# A nanobody against Aerococcaceae glutaredoxin

The target was glutaredoxin from Aerococcaceae: MKAILYYSDKCPDTPPFVEALKAQNIDYDSINIMASMKNLKEFLALRDQKEAFLPIKAAHQAGVPVLKWGDQFIFDLEELSDL

The starting nanobody, numbered sequentially along its chain: EVQLLESGGGEVQPGGSLRLSCAASGFTFSDYIMSWYRQAPGKQREWVSTIVRKGETYYAESVKGRFTISRDNAKNTLYLQMSSLRAEDTAVYYCAARDGKSSSRSFLRESKFRYWGQGTLVTVKP

The predicted pose of the binder on its target:
């Protein structure tokens, strides 16, 4: 099972999140949601459909950075050490 | 009212050391993930270091081995111990706080999830 990091290169939270992923030796593919409409649409489909994003949307947050691991979504870098 | 007040900046020779402090008020300090960022003149603000609520620390590659982030939750204070300073470390250093709690129950009243200080200048002489 391969993890996917959805991120924006404009988000100040991305660098510490990535460093935490490296510290945990998590293997993942990266999707920069700012890099193309295809990437943005892929992310928005998840954000609009998955229950994990309900609090994110209610809080008016973009929802990146986020690690998708199967059906899990990890938004909090502190949770990465618990995987 | 949330406040983050940085101090400890100044001029230093290459190879020197400084300790930055960030005094926090207006929120429950221990519930926040704390970070340092910096911005050199004419450049984008860059991430320096983060300390999470559990105490784990993370560093940008450019500062690993030279900088140490720490926090004192009893004093509501974040620290950055800087050593082996180089000219490229010259920047305004900013304290930042990010709410580390789940926001699932906060949707009725959304306020800021991130706060920034005003910055403290560190100058490493050429």
């Amino acid at each position: 099972m391969k993890a996917i990091l959805y991120y924006s290169d404009k988000c100040p939270d991305t660098p510490p999140f990535v460093e935490a992923l490296k510290a945990q030796n998590i293997d993942y593919d990266s999707i920069n949601i700012m890099a193309s409409m295809k990437n943005l649409k892929e992310f928005l489909a998840l954000r609009d459909q998955k229950e994990a994003f309900l609090p994110i949307k209610a809080a008016h947050q973009a929802g990146v950075p986020v690690l998708k691991w199967g059906d899990q979504f990890i938004f909090d870098l502190e949770e990465l050490s618990d995987l | 009212e949330v406040q983050l007040l940085e101090s400890g900046g100044g001029e230093v020779q290459p190879g020197g050391s400084l300790r930055l402090s960030c005094a926090a008020s207006g929120f429950t300090f221990s519930d926040y993930i704390m970070s340092w960022y910096r911005q050199a003149p004419g450049k984008q603000r860059e991430w320096v270091s983060t300390i999470v609520r559990k105490g784990e620390t993370y560093y940008a590659e450019s500062v690993k081995g030279r900088f140490t982030i720490s926090r004192d939750n009893a004093k509501n204070t974040l620290y950055l111990q800087m050593s082996s300073l180089r000219a490229e470390d010259t920047a305004v250093y900013y304290c930042a706080a990010r709410d580390g709690k789940s926001s699932s129950r906060s949707f009725l009243r959304e306020s800021k999830f991130r706060y920034w200080g005003q910055g403290t200048l560190v100058t490493v002489k050429p």

Every structure and outcome below is a computed prediction, with no binding measurement behind it.

Mutant 1. Y58N in CDR2 came with S103A and F107L in CDR3. The binder's Tyr58 had rested against target Glu19, Ala20 and Leu77, Ser103 had grazed target Pro55, and Phe107 had no steady partner. The mutant ranked far lower than the starting design, which was retained. It could not be placed reliably on the target. Losing the well-seated tyrosine ring was a plausible cause, though the swaps were not separated.

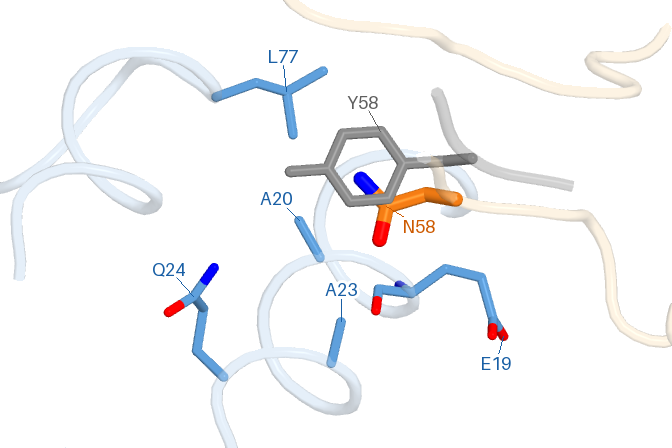
Y58N beside target Glu19, Ala20 and Leu77, with the old side chain gray, the new one orange and target residues blue. Only one of the repeated predictions is pictured each time, with dashes for its possible hydrogen bonds; the discussion ignores those that don't recur across predictions.

Mutant 2. I33W in CDR1 and T50I in CDR2 enlarged two side chains. Ile33 had touched target Leu77 and Glu78, while Thr50 just reached target Pro16. The pair ranked lower and was dropped. Trp33 added contact with target Asp76 and a hydrogen bond to Glu78, and Ile50 settled against Pro16. However, binder Tyr58, Phe113 and Trp116 lost target Leu77, Gln61 and Pro12, respectively, suggesting that the added bulk disturbed the wider fit.

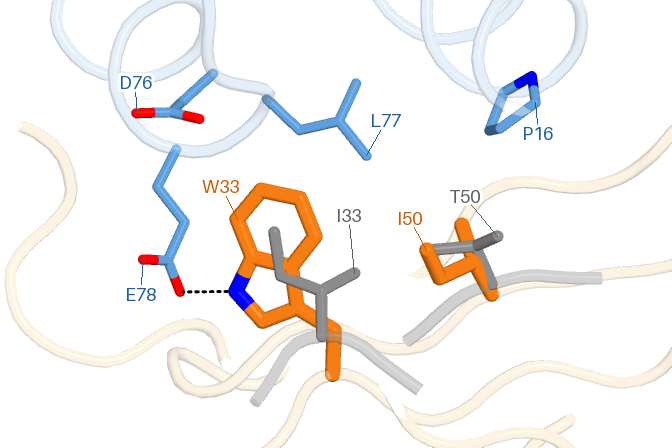
I33W and T50I with target Pro16, Asp76, Leu77 and Glu78.

Mutant 3. Y58F removed the hydroxyl from the ring lying on target Glu19, Ala20 and Leu77, and G100H replaced a CDR3 glycine that skimmed target Asp76. This mutant ranked far below the start. No dependable complex emerged to show whether the missing hydroxyl or the added histidine mattered more.

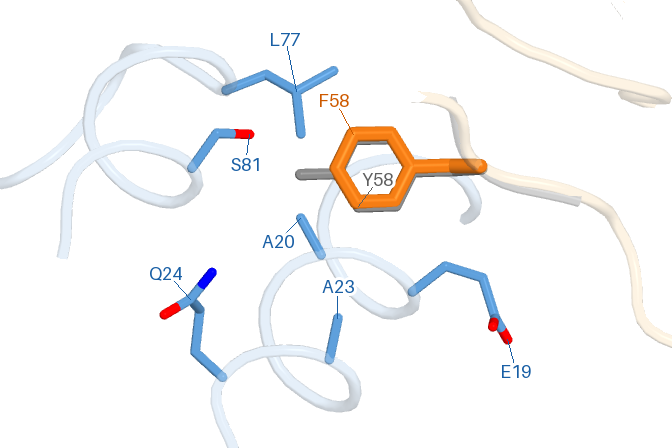
Y58F near target Glu19, Ala20 and Leu77.

Mutant 4. R53K and R98Y exchanged two arginines. Arg53 in CDR2 had formed salt bridges with target Asp76 and Glu78, and Arg98 in CDR3 with target Asp13. The ranking was far lower, and the binding geometry uncertain. Lysine keeps the charge but lacks arginine's broad, forked tip, so it may have bridged the acids poorly; the tyrosine could also have contributed.

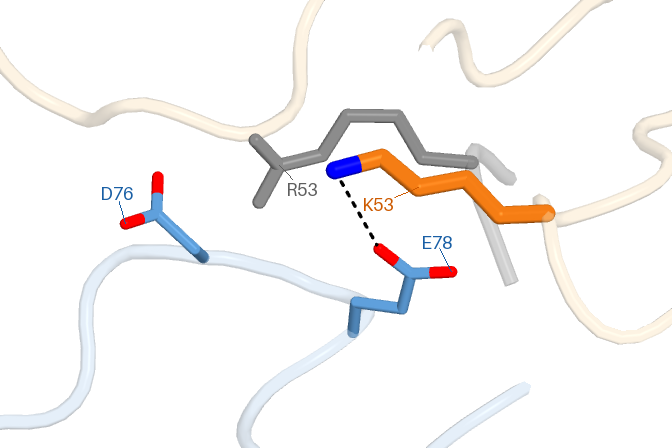
R53K with target Asp76 and Glu78.

Mutant 5. V52A shortened a CDR2 valine lying against target Leu77 and Glu78, and S104G removed a CDR3 side chain that met target Pro55. The result ranked far lower, leaving the start in place. Without a trustworthy model of the complex, reduced packing and a more flexible loop remained only possible explanations.

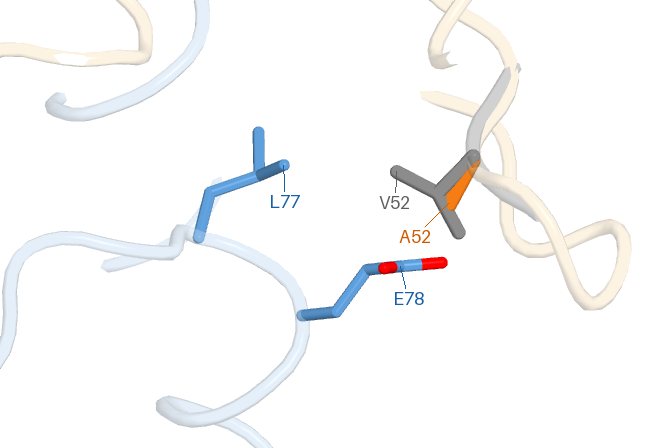
V52A, laid onto the earlier design's pose, beside target Leu77 and Glu78.

Mutant 6. G100R alone replaced the glycine at the edge of target Asp76. It ranked higher and became the best design so far. Arg100 only brushed target Asp76 and Glu78, and binder Ile33 lost its contact with Glu78, so packing did not explain the gain. General attraction between the new positive charge and this acidic patch may have helped.

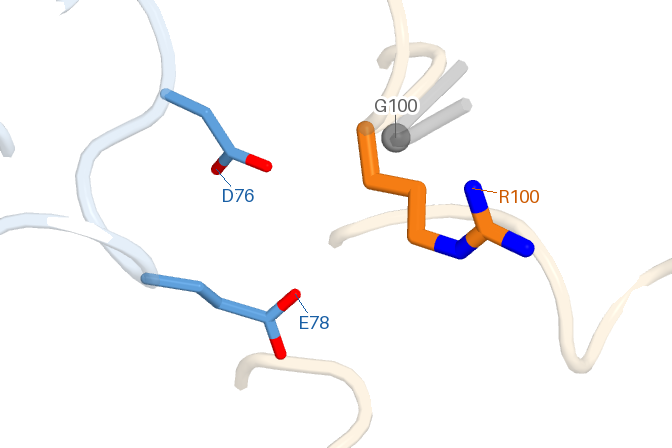
G100R near target Asp76 and Glu78.

Mutant 7. Y58N was paired with R114K in CDR3. Tyr58 had been covering target Glu19 and Ala20, and Arg114 had formed a salt bridge with target Asp13. The mutant ranked far lower than the G100R design and had no reliable placement. Its resemblance to mutants 1 and 3 pointed toward a need for Tyr58, although each carried other swaps.

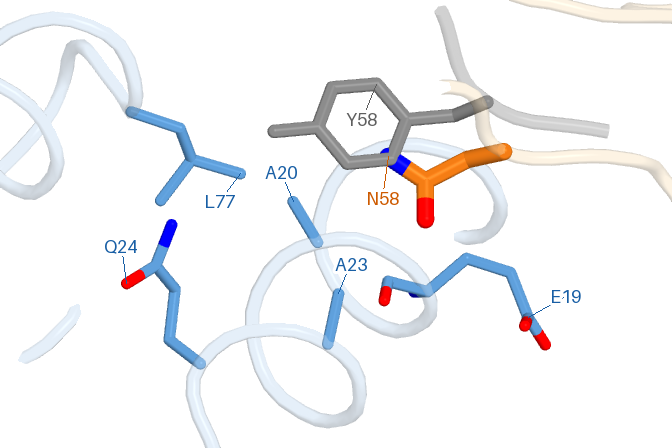
Y58N with target Glu19, Ala20, Ala23, Gln24 and Leu77.

Mutant 8. E56D shortened an acidic CDR2 residue that had no lasting target contact. The ranking was essentially unchanged, and the swap was not kept. Asp56 likewise found no partner, as might be expected of a conservative change at the margin. Binder Lys54 lost a hydrogen bond to the backbone of target Glu78 at no evident cost.

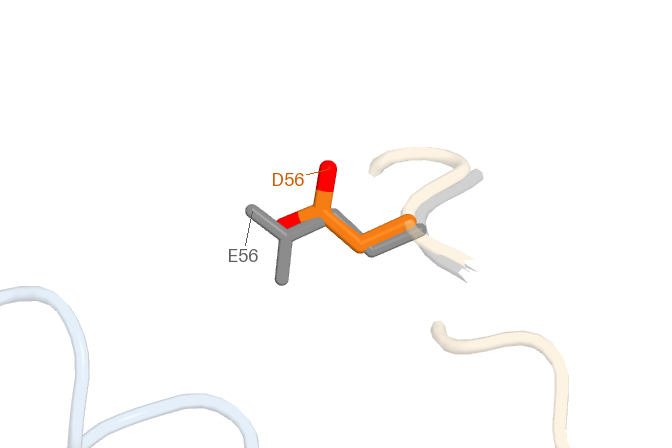
E56D, with no target residue close enough to draw.

Mutant 9. V52T, K54R and S103R were made together. Val52 had touched target Leu77 and Glu78, Lys54 had hydrogen-bonded to target Glu78 and Ser81, and Ser103 had grazed target Pro55 and Phe75. This combination ranked higher, and all three swaps were carried forward. Thr52 stayed against Glu78, Arg54 added a salt bridge to target Asp82, and Arg103 made one to target Glu79. Binder Glu56 and Ser102 also gained hydrogen bonds to target Ser81 and Asp76, respectively. Fuller pairing with the acidic C-terminal helix probably helped, though no single swap could be credited.

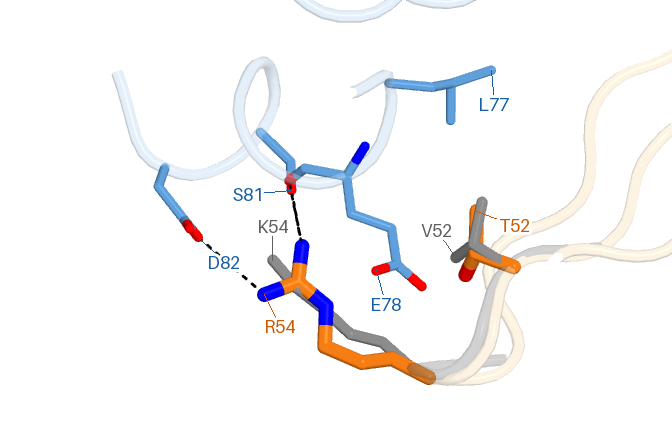
K54R and V52T beside target Leu77, Glu78, Ser81 and Asp82.

Mutant 10. T52R, R54E and R100Y redistributed charge. All three old residues had contacted target Glu78, Arg100 by now through a salt bridge, and Arg54 had also engaged target Ser81 and Asp82. The mutant ranked far lower than the best design so far, and no convincing complex was found. Glu54 would be expected to repel the acidic helix, while Arg52 may have been too large for its site.

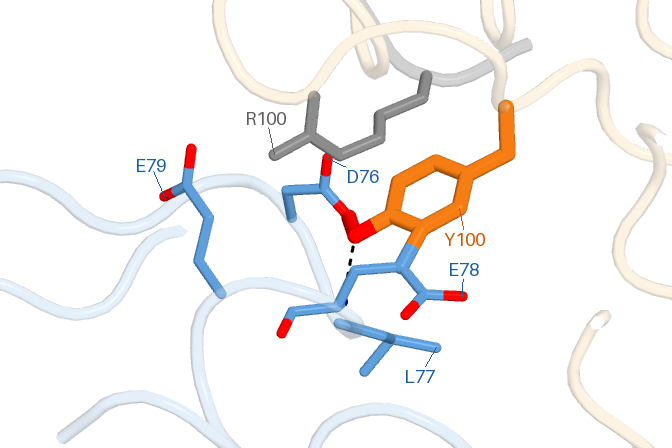
R100Y near target Asp76, Leu77, Glu78 and Glu79.

Mutant 11. I33V, R54S and R98T each made a side chain smaller. Ile33 had leaned on target Glu78, Arg54 had spanned target Glu78, Ser81 and Asp82, and Arg98 had paired with target Asp13. Ranking far lower, the set was discarded. Its placement was unresolved, but removing two positive charges at once plausibly suited this acidic surface poorly.

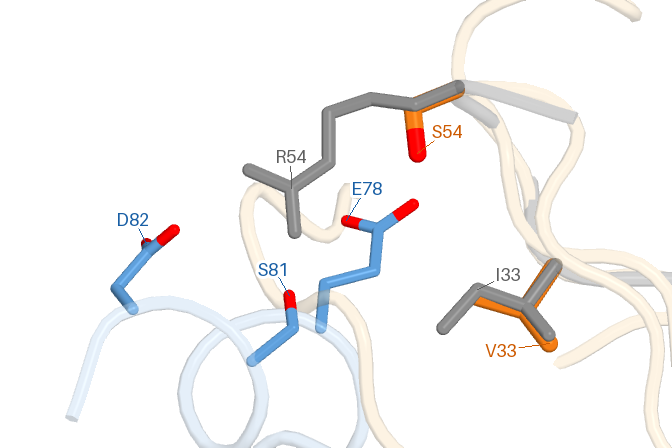
R54S and I33V, laid onto the earlier design's pose, with target Glu78, Ser81 and Asp82.

Mutant 12. S104N put an amide in place of the serine that touched target Pro55. It ranked about level with the best design so far and was not adopted. Asn104 made no steady contact, and binder Arg100 lost its salt bridge to target Glu78. Binder Lys101 meanwhile reached target Val64, Phe75 and Asp76, so gains and losses may have cancelled.

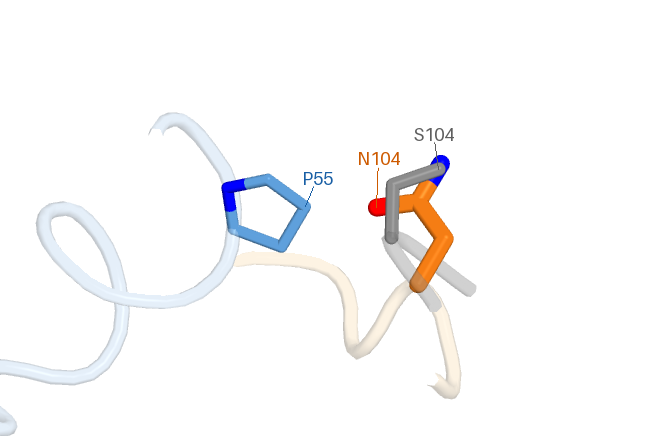
S104N beside target Pro55.

Mutant 13. R103M exchanged the arginine paired with target Glu79 for a long, uncharged side chain. This ranked lower, and arginine stayed. Met103 lay against target Gln61 in a shifted complex, while binder Ser102 lost its hydrogen bond to target Asp76 and binder Trp116 left target Pro12. The single swap suggested that the charge had helped hold the nanobody's orientation.

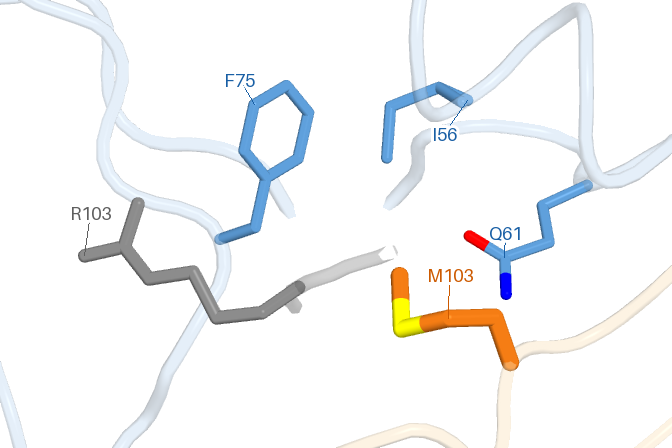
R103M, with the old binder laid onto the new pose, near target Ile56, Gln61 and Phe75.

Mutant 14. T52L, D99N and R100G altered CDR2 and CDR3. Thr52 had touched target Glu78, Arg100 had formed a salt bridge with it, and Asp99 had no regular partner. The mutant ranked lower and was set aside. Leu52 reached both Leu77 and Glu78 of the target, but Asn99 and Gly100 made no stable contacts, and binder Arg54 lost its hydrogen bond to the Glu78 backbone. Undoing the favorable G100R swap was a likely part of the cost.

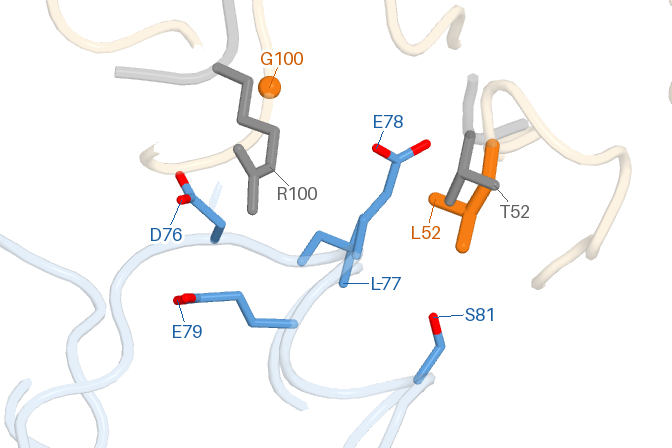
T52L and R100G with target Asp76, Leu77, Glu78 and Glu79.

Mutant 15. R54L and R100K replaced two arginines that converged on target Glu78, the first also reaching Ser81 and Asp82. A lower ranking followed, so both arginines remained. Leu54 made only glancing contact with Glu78, as did Lys100 with target Asp76. The lost salt bridges offered a likely explanation: leucine cannot form one, and the shorter lysine did not reproduce arginine's.

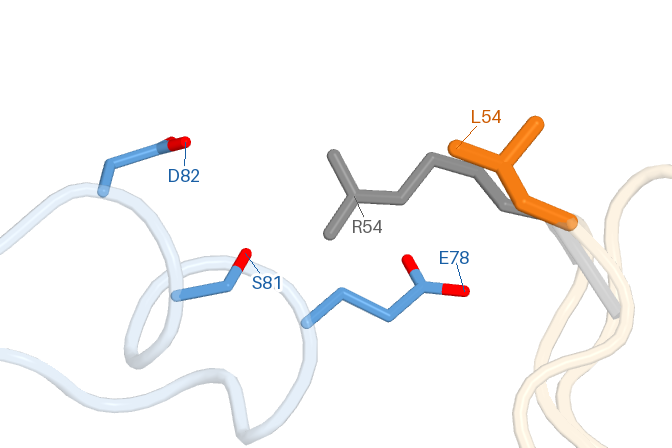
R54L beside target Glu78, Ser81 and Asp82.

Mutant 16. I33V trimmed the residue resting on target Glu78, and K101R replaced a CDR3 lysine with no steady contact. The pair ranked higher and became the best design so far. Val33 kept its contact. Arg101 formed a salt bridge with target Asp13, lay against target Ile56, Gln61 and Phe75, and hydrogen-bonded to the target's Val64 backbone and Asp76. This network probably outweighed losses such as binder Arg100's bridge to Glu78, though the valine's share was not isolated.

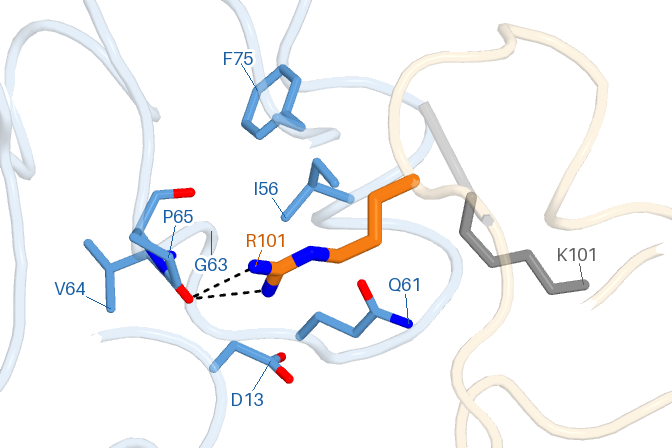
K101R among target Asp13, Ile56, Gln61, Val64 and Phe75.

Mutant 17. R98T and S102Y both changed CDR3. Arg98 had bridged target Asp13 and Asp76 and hydrogen-bonded to the Phe75 backbone, while Ser102 had hydrogen-bonded to Asp76. The mutant ranked higher, and both swaps were kept. Thr98 scarcely reached Asp13, but Tyr102 nestled against target Pro55, Ile56, Gln61 and Phe75. Binder Arg101 gave up Asp13, which Arg100 now engaged. Covering a largely nonpolar patch, together with this rearrangement, may have more than repaid the loss of Arg98.

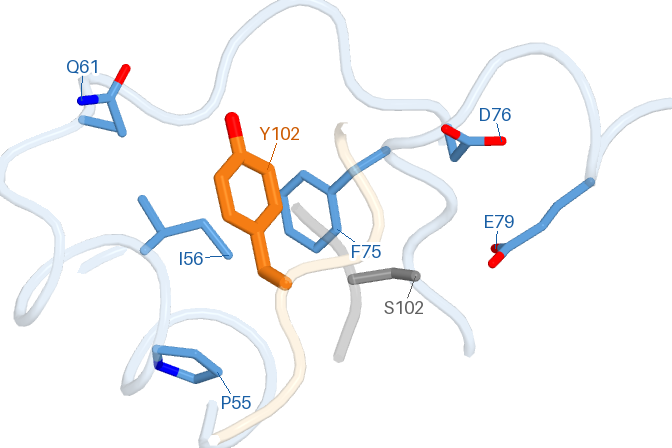
S102Y with target Pro55, Ile56, Gln61 and Phe75.

Mutant 18. Y102M and F113T removed two CDR3 rings. Tyr102 had covered target Pro55, Ile56, Gln61 and Phe75, and Phe113 had also met Gln61. The pair ranked far lower and was rejected. Met102 retained only Ile56 and Phe75, Thr113 still touched Gln61, and binder Arg100 lost its packing against target Pro65. A flexible chain probably covered the patch less well than a flat ring, though either swap could have mattered.

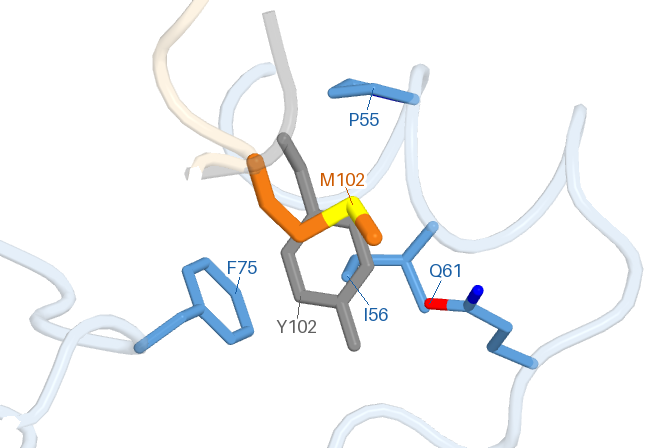
Y102M beside target Pro55, Ile56, Gln61 and Phe75.

Mutant 19. R100S, Y102S and F113Q introduced neutral polar residues. Arg100 had paired with target Asp13 and hydrogen-bonded to the target backbone at Val64, Pro65 and Phe75; Tyr102 had covered the patch around target Ile56, and Phe113 had touched target Gln61. The mutant ranked far lower, with no credible docked arrangement. Stripping these large side chains together presumably left CDR3 with too little to anchor it.

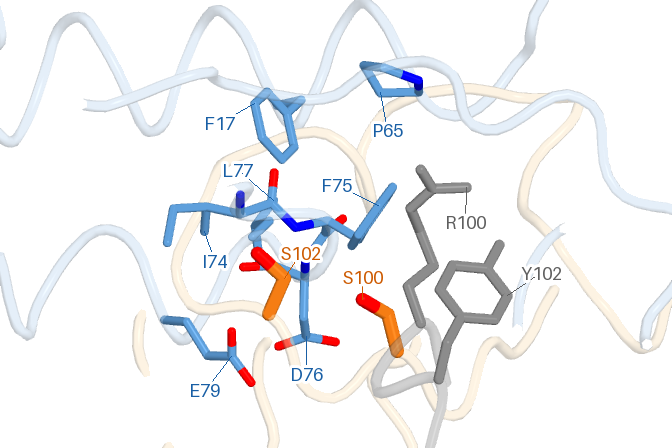
R100S and Y102S, laid onto the earlier design's pose, near target Pro65, Phe75 and Asp76.

The best design overall was mutant 17, which ranked far higher than the start and had a confidently predicted interface. It carried I33V, V52T, K54R, R98T, G100R, K101R, S102Y and S103R.

Its sequence: EVQLLESGGGEVQPGGSLRLSCAASGFTFSDYVMSWYRQAPGKQREWVSTITRRGETYYAESVKGRFTISRDNAKNTLYLQMSSLRAEDTAVYYCAATDRRYRSRSFLRESKFRYWGQGTLVTVKP

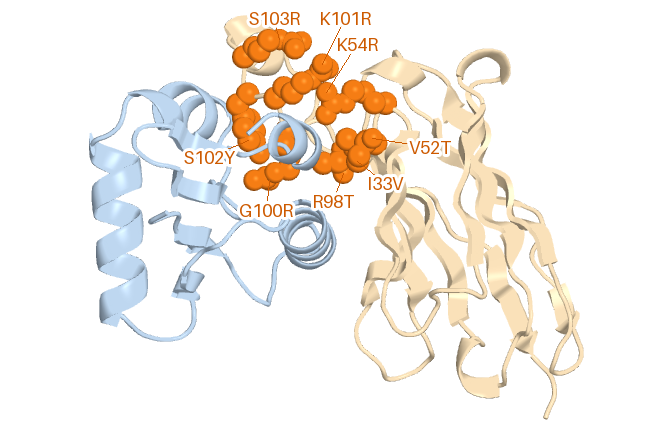
The final complex, with the target pale blue, the binder pale orange and side chains that differ from the start as orange spheres.

The predictions favored a binder that met this target's acids with well-placed arginines and its nonpolar patches with aromatic rings. In CDR2, Arg53 and Arg54 served target Asp76, Glu78 and Asp82. In CDR3, Arg100 and Arg114 paired with target Asp13, Arg100 also donating hydrogen bonds to the target backbone, and arginine was preferred to methionine at binder position 103. Binder Tyr102 covered the target's Pro55, Ile56, Gln61 and Phe75, Tyr58 lay along the target helix around Ala20, and framework Tyr37, Trp47 and Trp116 met the target's prolines at 12, 15 and 16. Modest side chains suited binder positions 33 and 52. The rankings, mostly from combined swaps, argued against adding bulk there, replacing Tyr58 or Tyr102, substituting Arg53 or Arg100, or placing a neutral or acidic residue at binder position 54.